Substitutions in a minibinder against the DLP12 prophage DNA packaging protein

The target was the DNA packaging protein of the DLP12 prophage.

Target sequence: MCIRDRLTRAQADAQELKNARDSAEVVETAFCTFVLSRIAGEIASILDGLPLSVQRRFPELENRHVDFLKRDIIKAMNKAAALDERVPGLLSEYIEQSG

Starting binder sequence: SRERLEELAENFSLETIEELKEFVREHVPEEDAASMVRLLDYAEELYRKGPEGREIARAIYMAIILIVMLMQ

Predicted complex (target, then binder):
């Protein structure tokens, strides 16, 4: 499965979540949590493969260039994971406000 | 501005890479924005290397857009 196919799937999942919220349908918090977790995982999967792809396609690039890229890729992957971890806290806040 | 991200997601070019950098600088907290802008600088460099680099650049570009969408 190529990178473009994975990106297309991630974009579709993000749009599906937006559509559910915009339609004012009753959306359970468990569903939102599941979709957000899926999107975060897809982002991380795409990003994790990029340093190797660069090395394969551009072997003339020195390892230090790829290491710099990898540092920022890891930061992006960590941010995506942190967004997924925030969902339980948002659920608790939503329940308290809905009381 | 969510509409802006959706427009950027549907268009990919050297020009939209620069526009995404500007969007990130304006809307993303500074601690995350610097790293994202560096990735987009690298994406631009890869874009200029030809079709194979452009594919990787698109992956970086779309990943940044998706992360920023989730942050909003």
């Amino acid at each position: 499965m190529c990178i473009r196919d994975r990106l297309t799937r991630a974009q579709a999942d993000a749009q599906e979540l937006k559509n559910a919220r915009d339609s004012a349908e009753v959306v359970e918090t468990a569903f939102c949590t599941f979709v957000l977790s899926r999107i975060a995982g897809e982002i991380a999967s795409i990003l994790d493969g990029l340093p190797l792809s660069v090395q394969r396609r551009f072997p003339e690039l020195e390892n230090r260039h790829v290491d710099f890229l990898k540092r920022d890729i890891i930061k992006a992957m960590n941010k995506a994971a942190a967004l997924d971890e925030r969902v339980p806290g948002l659920l608790s806040e939503y329940i308290e406000q809905s009381g | 501005s969510r509409e802006r991200l959706e427009e950027l997601a549907e268009n990919f070019s050297l020009e939209t890479i620069e526009e995404l950098k500007e969007f990130v600088r304006e809307h993303v907290p500074e601690e995350d924005a610097a790293s994202m802008v560096r990735l987009l600088d690298y994406a631009e460099e890869l874009y200029r290397k030809g079709p194979e680099g452009r594919e990787i650049a698109r992956a970086i570009y779309m990943a940044i857009i998706l992360i920023v969408m989730l942050m909003q």

All structures and binding effects described here were predicted by computation rather than measured in a laboratory.

Trial 1 changed binder Glu52 to His and Leu70 to Ala. Both lay in helix 4, where Glu52 made a backbone hydrogen bond with target Arg57 and Leu70 rested against target Ile39 and Leu83. The variant was predicted to bind much worse than the starting design, which remained the incumbent. No reliable complex emerged. Losing either an acid near arginine or a large nonpolar side chain could have been responsible.

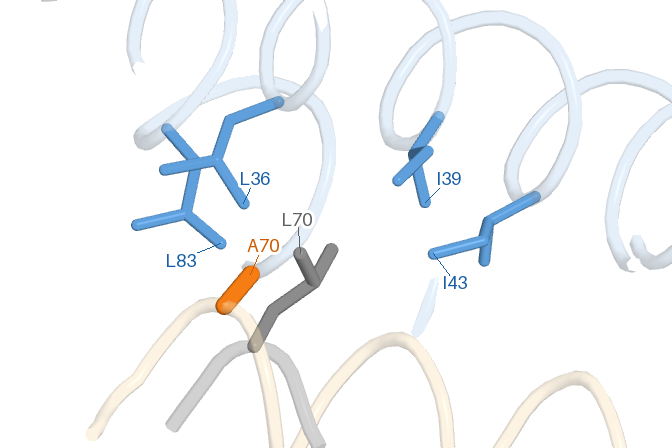
Binder Leu70 to Ala near target Leu36, Ile39, Ile43 and Leu83, with the old side chain gray, the new one orange and target residues blue. Each close-up shows one of several predicted models, with close polar atoms joined by dashes; the discussion ignores those that don't recur across predictions.

Trial 2 changed only binder Glu52 to Asp, again at the contact with target Arg57. Predicted affinity was lower, and the substitution was dropped. The binding geometry was uncertain, but aspartate preserves the charge, so the greater reach or helix preference of glutamate probably mattered.

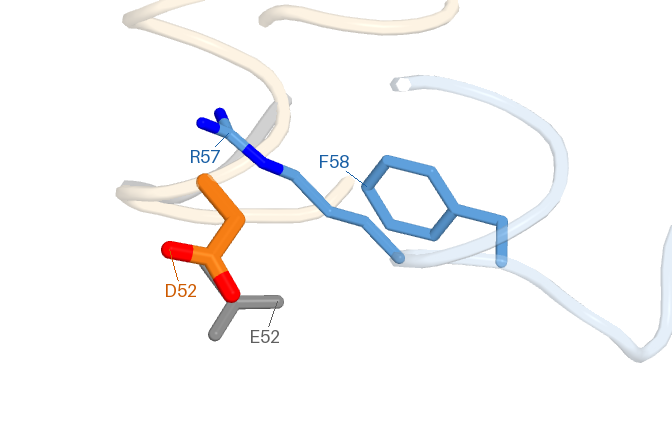
Binder Glu52 to Asp beside target Arg57 and Phe58.

In trial 3, binder Ile67 to Leu altered a helix 4 residue touching target Ile43 and Ala76. The variant was expected to be a stronger binder and became the incumbent. Leu67 contacted target Ala76, Lys79 and Ala80, while binder Leu70 gained target Ala40. Binder Ser35 exchanged its hydrogen bond with target Asp72 for a packing contact. Leucine branches farther from the backbone, which may have suited the shallow surface over the two alanines.

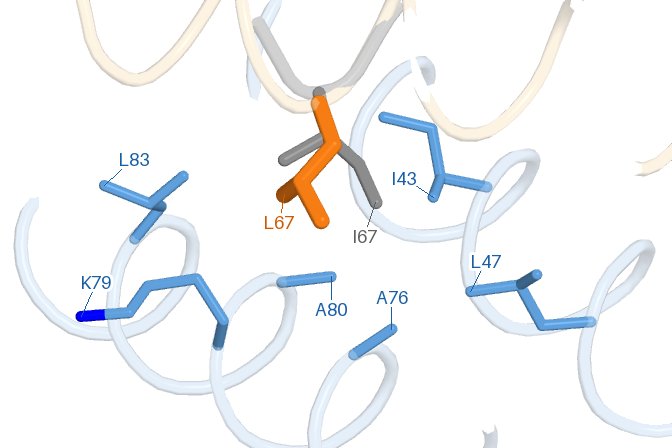
Binder Ile67 to Leu among target Ile43, Ala76, Lys79 and Ala80.

Trial 4 changed binder Leu39 to Tyr, at a helix 3 position lying against target Asp72. Predicted affinity fell sharply, and Leu39 was kept. The variant could not be placed with confidence, possibly because the aromatic ring was too bulky for this site.

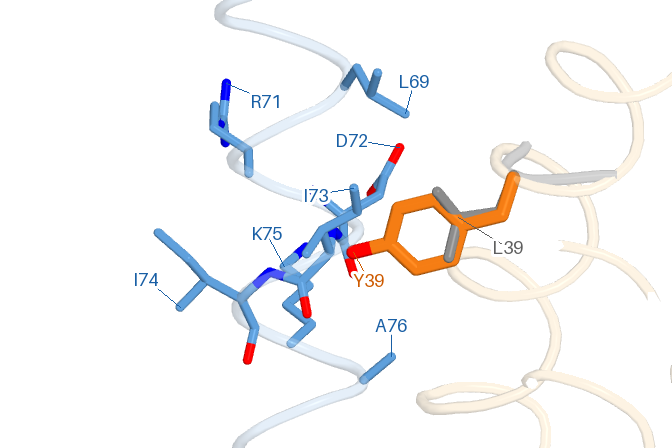
Binder Leu39 to Tyr, overlaid on the earlier pose, near target Leu69, Asp72 and Ile73.

Trial 5 paired binder Lys49 to Glu with Glu52 to Leu. Lys49, in helix 3, touched target Phe58, and Glu52 now formed a salt bridge with target Arg57. The pair was expected to make a much weaker binder and was discarded. No dependable pose was found. Leucine could not preserve the salt bridge, and Glu49 may have been repelled by target Glu60.

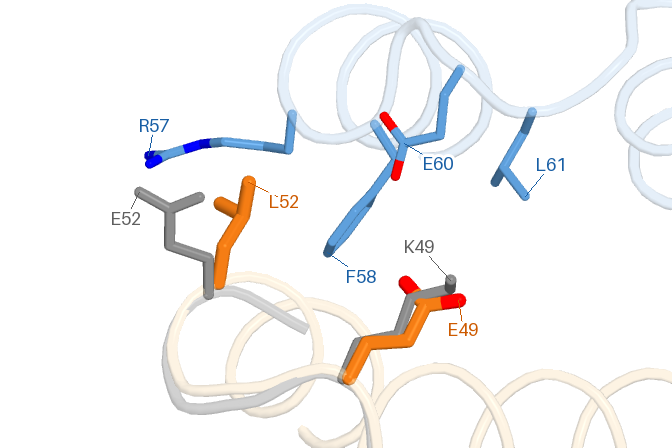
Binder Lys49 to Glu and Glu52 to Leu, overlaid on the earlier pose, near target Arg57, Phe58 and Glu60.

Trial 6 combined binder Phe12 to Leu, Ile60 to Leu and Leu66 to Ala. Phe12, in a loop, had no consistent target contact. In helix 4, Ile60 grazed target Leu50 and Leu66 met target Ile43. This design was predicted to bind better and replaced the incumbent. Leu60 packed against target Leu50, Ala66 still touched target Ile43, and Leu12 stayed off the interface. Binder Leu39 and Leu46 also gained target Ile73 and Val54, respectively. The helices may have settled into a closer fit, although no substitution could be credited individually.

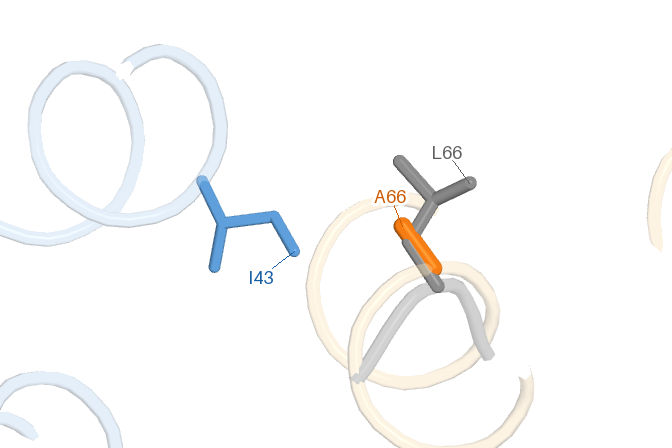
Binder Leu66 to Ala beside target Ile43.

Trial 7 introduced binder Tyr42 to Ile, Ile56 to Ser and Leu60 to Ile. Tyr42, in helix 3, contacted target Leu69. Ile56, in helix 4, covered target Ser53, Val54 and Arg57, and Leu60 met target Leu50. Predicted affinity was far lower, so the incumbent stood. The complex was poorly defined. Serine removed much of the nonpolar surface at position 56, a plausible cause that could not be separated from the others.

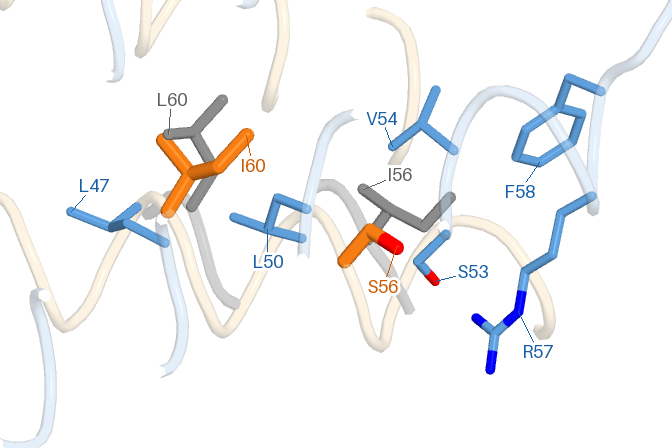
Binder Ile56 to Ser and Leu60 to Ile near target Leu50, Ser53, Val54 and Arg57.

Trial 8 changed binder Asn11 to Glu, at a loop position without lasting target contacts. Predicted affinity was about the same, and Asn11 was retained. Glu11 also stayed clear of the target, presumably leaving its charge with little to act on.

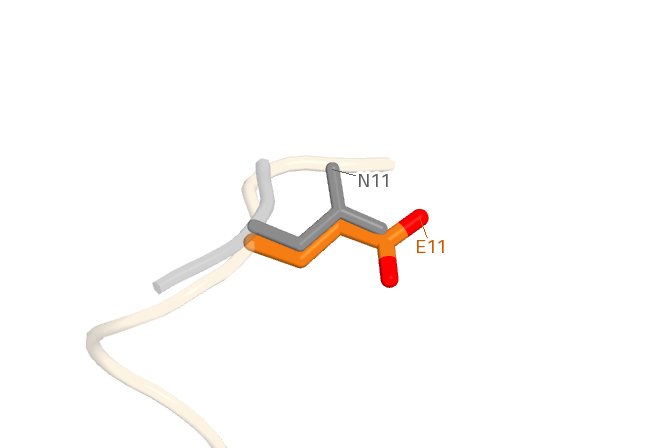
Binder Asn11 to Glu, with no target residue close enough to be drawn.

Trial 9 comprised binder Arg38 to Lys, Ile56 to Phe and Leu60 to Ser. Arg38, in helix 3, formed a salt bridge with target Asp72 close to the like charge of target Lys75. Ile56 and Leu60 covered the target patch from Leu50 to Arg57. The variant was predicted to bind far worse and was set aside. Its placement was unreliable. Phenylalanine may have crowded the patch, serine may have left target Leu50 uncovered, or lysine may have paired less well with the aspartate.

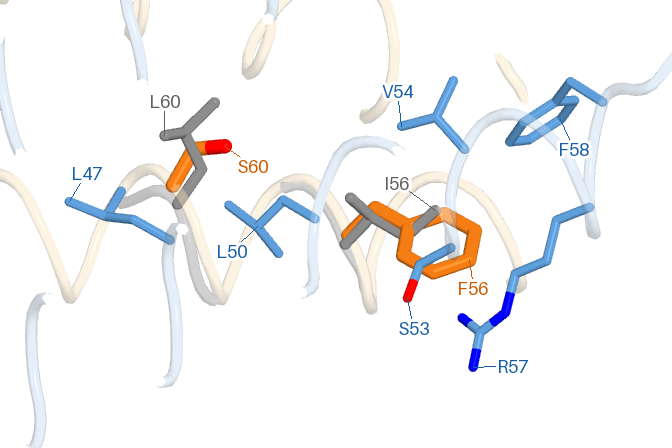
Binder Ile56 to Phe and Leu60 to Ser, overlaid on the earlier pose, near target Leu50, Val54 and Arg57.

In trial 10, binder Tyr42 to Val replaced the ring lying on target Leu69. The variant was predicted to bind about equally well, and the incumbent was unchanged. Val42 preserved that contact, although binder Leu70 lost target Leu83. A small nonpolar group apparently sufficed at position 42.

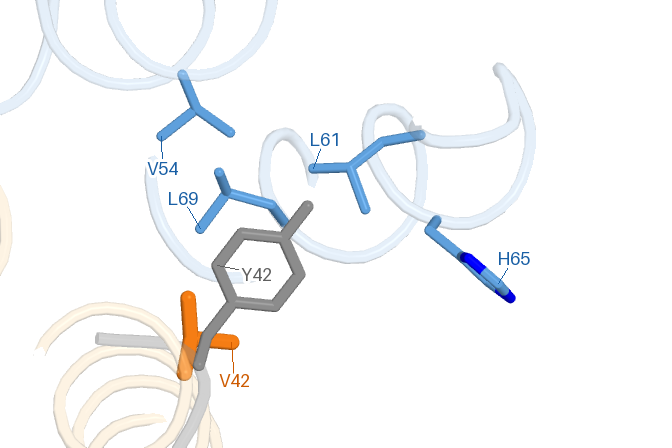
Binder Tyr42 to Val near target Leu61, His65 and Leu69.

Trial 11 made the binder substitutions Lys49 to Trp, Glu55 to Asp and Ala66 to Met. Lys49 touched target Phe58, Glu55 in helix 4 formed a salt bridge with target Arg57, and Ala66 met target Ile43. A much weaker binder was expected, and none was adopted. With no trustworthy structure, added bulk at positions 49 and 66 and a shorter acid at 55 all remained possible causes.

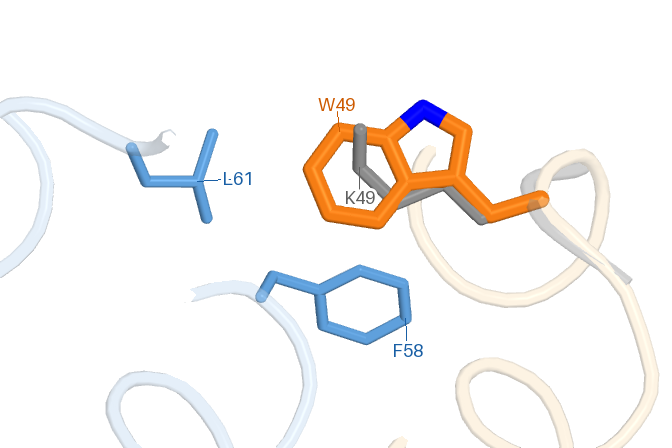
Binder Lys49 to Trp, overlaid on the earlier pose, near target Phe58 and Leu61.

Trial 12 joined binder Leu39 to Tyr with Leu67 to Lys. Leu39 contacted target Asp72 and Ile73, and Leu67 lay on target Ala76, Lys79 and Ala80. Predicted affinity dropped steeply, and both leucines stayed. No convincing pose resulted. Tyr39 had already been unfavorable alone, so the cost of placing a positive charge near target Lys79 could not be judged.

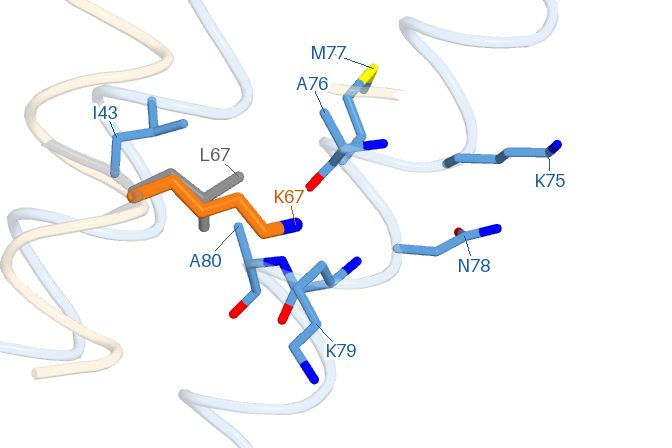
Binder Leu67 to Lys, overlaid on the earlier pose, near target Ala76, Lys79 and Ala80.

Trial 13 changed binder Tyr42 to Leu and Glu52 to Gln, at the contacts with target Leu69 and Arg57, respectively. The design was predicted to bind much worse and was not kept. Its interface was uncertain. Because position 42 had tolerated valine, neutralizing the acid beside the arginine seemed the likelier cause, though this was not isolated.

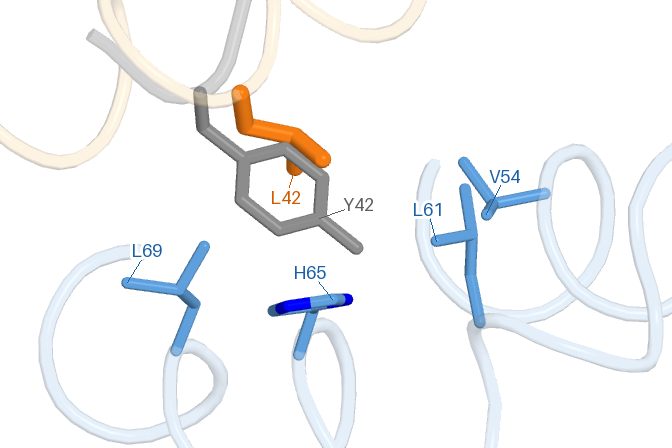
Binder Tyr42 to Leu near target Leu61, His65 and Leu69.

Trial 14 combined binder Ile56 to Leu, over target Ser53, Val54 and Arg57, with Leu67 to Arg, over target Ala76, Lys79 and Ala80. The variant was expected to be a far weaker binder, leaving the incumbent in place. No clear binding mode emerged. Arginine probably suited neither the nonpolar surface nor the adjacent lysine, and the altered branching at position 56 may also have contributed.

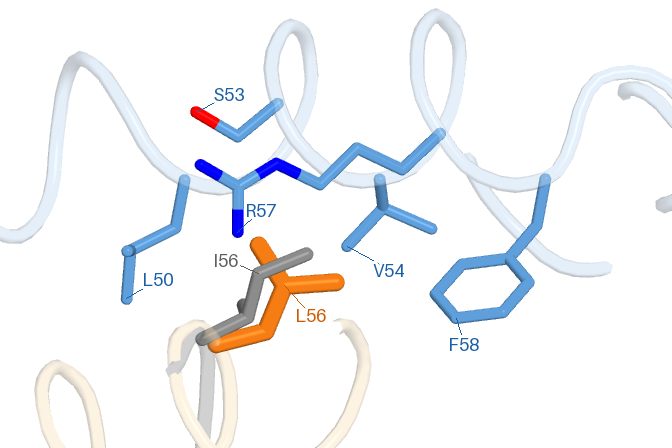
Binder Ile56 to Leu, overlaid on the earlier pose, near target Ser53, Val54 and Arg57.

Trial 15 changed binder Leu39 to Gly and Glu45 to Met, both in helix 3. Leu39 touched target Asp72 and Ile73, whereas Glu45 had no regular target partner. Predicted affinity was much lower, and the pair was rejected. The pose could not be established. Glycine removes the packing side chain and tends to destabilize helices, making it the more probable cause.

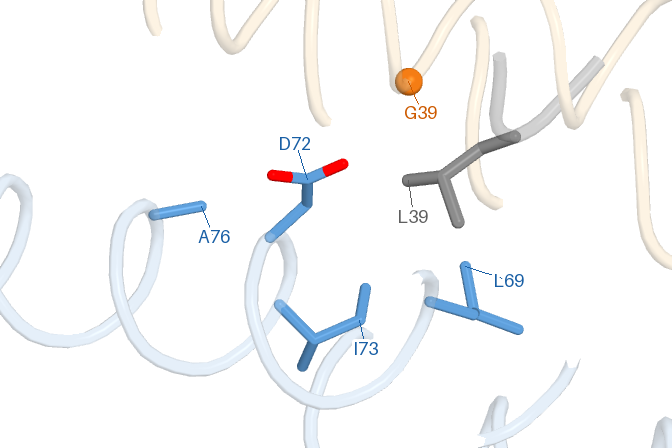
Binder Leu39 to Gly near target Leu69, Asp72, Ile73 and Ala76.

Trial 16 introduced binder Glu6 to Arg in helix 1 and Glu44 to Ile in helix 3. Neither glutamate consistently touched the target. The variant was predicted to bind better and became the incumbent. The new residues also lay off the interface, so contacts did not explain the gain. An effect on the binder's fold or overall charge was possible.

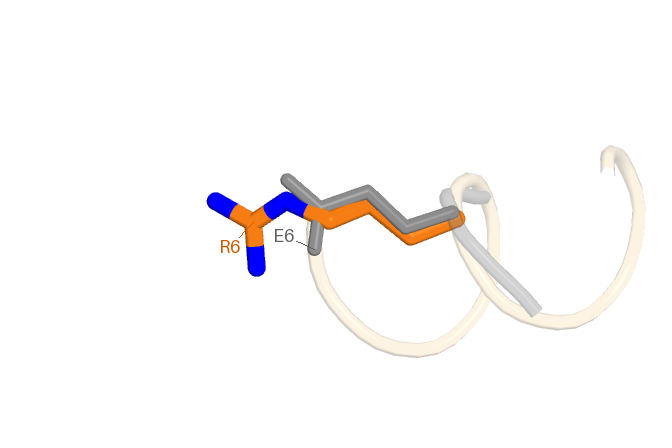
Binder Glu6 to Arg, with no target residue close enough to be drawn.

Trial 17 paired binder Ser35 to Glu with Lys49 to Arg. Ser35, in helix 3, lay against target Asp72 and Lys75, and Lys49 against target Phe58. Predicted affinity was far lower, and the incumbent was retained. Arg49 kept target Phe58 and added a salt bridge with target Glu60, but Glu35 touched only target Lys75, and binder Leu67 lost target Ile43 and Lys79. Repulsion between Glu35 and target Asp72 may have disturbed the packing, outweighing the new ion pair.

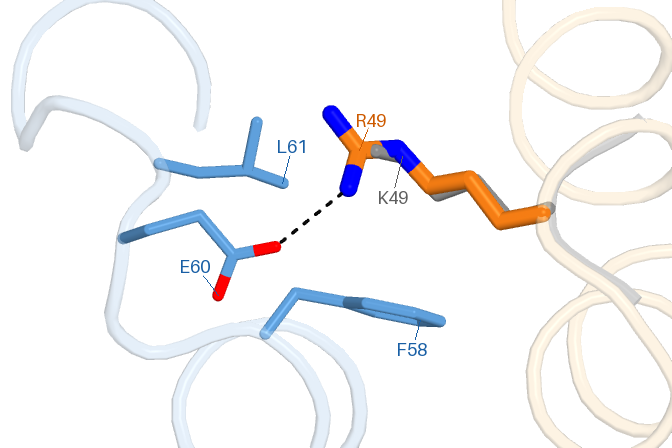
Binder Lys49 to Arg near target Phe58, Glu60 and Leu61.

Trial 18 changed binder Phe23 to Tyr in helix 2 and Ala34 to Pro in helix 3, neither in steady contact with the target. Predicted affinity was essentially unchanged, and the pair was not carried forward. Both new residues stayed off the interface, while binder Leu70 gained target Leu36. Proline may have been tolerated because it sat near the start of its helix.

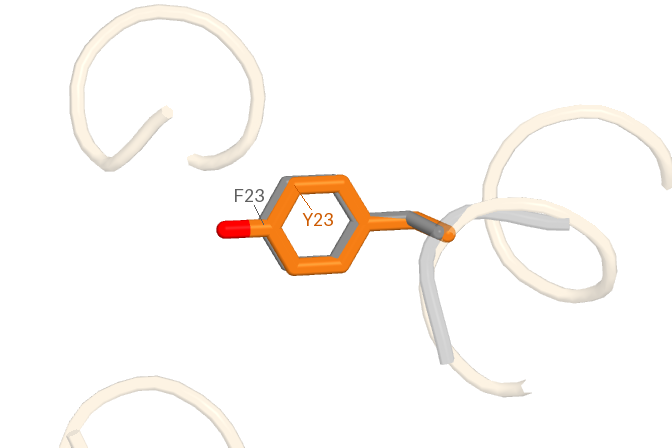
Binder Phe23 to Tyr, with no target residue close enough to be drawn.

Trial 19 combined binder Arg38 to Tyr, Leu39 to Ile and Ala66 to Lys. Arg38 formed the salt bridge with target Asp72, Leu39 touched target Asp72 and Ile73, and Ala66 met target Ile43. The design was expected to be a much weaker binder and was discarded. No reliable complex was obtained. Loss of the salt bridge, different branching at position 39 and a charge against target Ile43 could each have contributed.

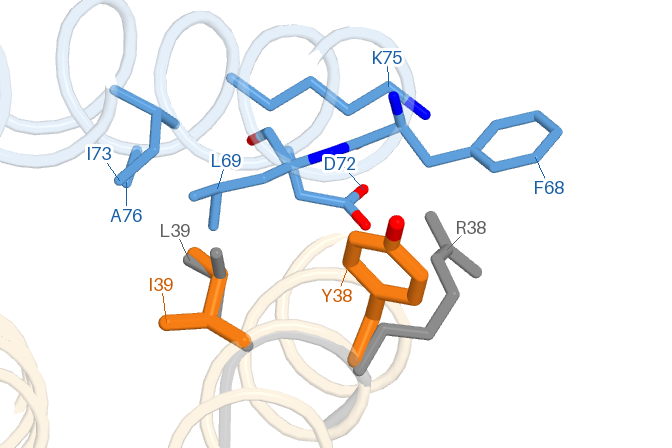
Binder Arg38 to Tyr and Leu39 to Ile, overlaid on the earlier pose, near target Asp72, Ile73 and Lys75.

The best design was the incumbent from trial 16, carrying Glu6 to Arg, Phe12 to Leu, Glu44 to Ile, Ile60 to Leu, Leu66 to Ala and Ile67 to Leu. It was predicted to bind far better than the starting design, with a confidently modelled interface.

Final binder sequence: SRERLRELAENLSLETIEELKEFVREHVPEEDAASMVRLLDYAIELYRKGPEGREIARALYMAIIALVMLMQ

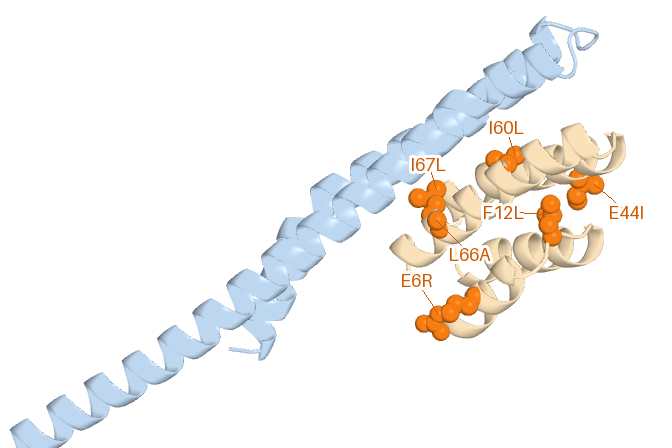
The final complex, with the target pale blue, the binder pale orange and side chains that differ from the start as orange spheres.

Overall, the predictions favored aliphatic side chains on binder helices 3 and 4 against the target's helical surface. In helix 4, Ile56 covered target Ser53 and Val54, Leu60 met target Leu50, and the small Ala63 and Ala66 met target Leu47 and Ile43. Leucine was preferred to isoleucine at position 67, over target Ala76 and Ala80, and Leu70 reached target Ile39 and Leu83. In helix 3, Leu39 met target Ile73, Leu46 met target Val54 and Phe58, and position 42 accepted tyrosine or valine against target Leu69.

Around this core, the favored design placed binder Glu52 and Glu55 by target Arg57, Arg38 by target Asp72, and Asp32 by target Lys79. Binder Ser35 offered a small neutral side chain beside target Asp72, and Lys49 lay on target Phe58. The clearest substitutions to avoid were binder Leu39 to Tyr and Glu52 to Asp, each disfavored alone. Evidence from combined substitutions also argued against positive charges at binder positions 66 and 67, serine at 56 or 60, glycine at 39, glutamate at 35, and removal of the acid at 52.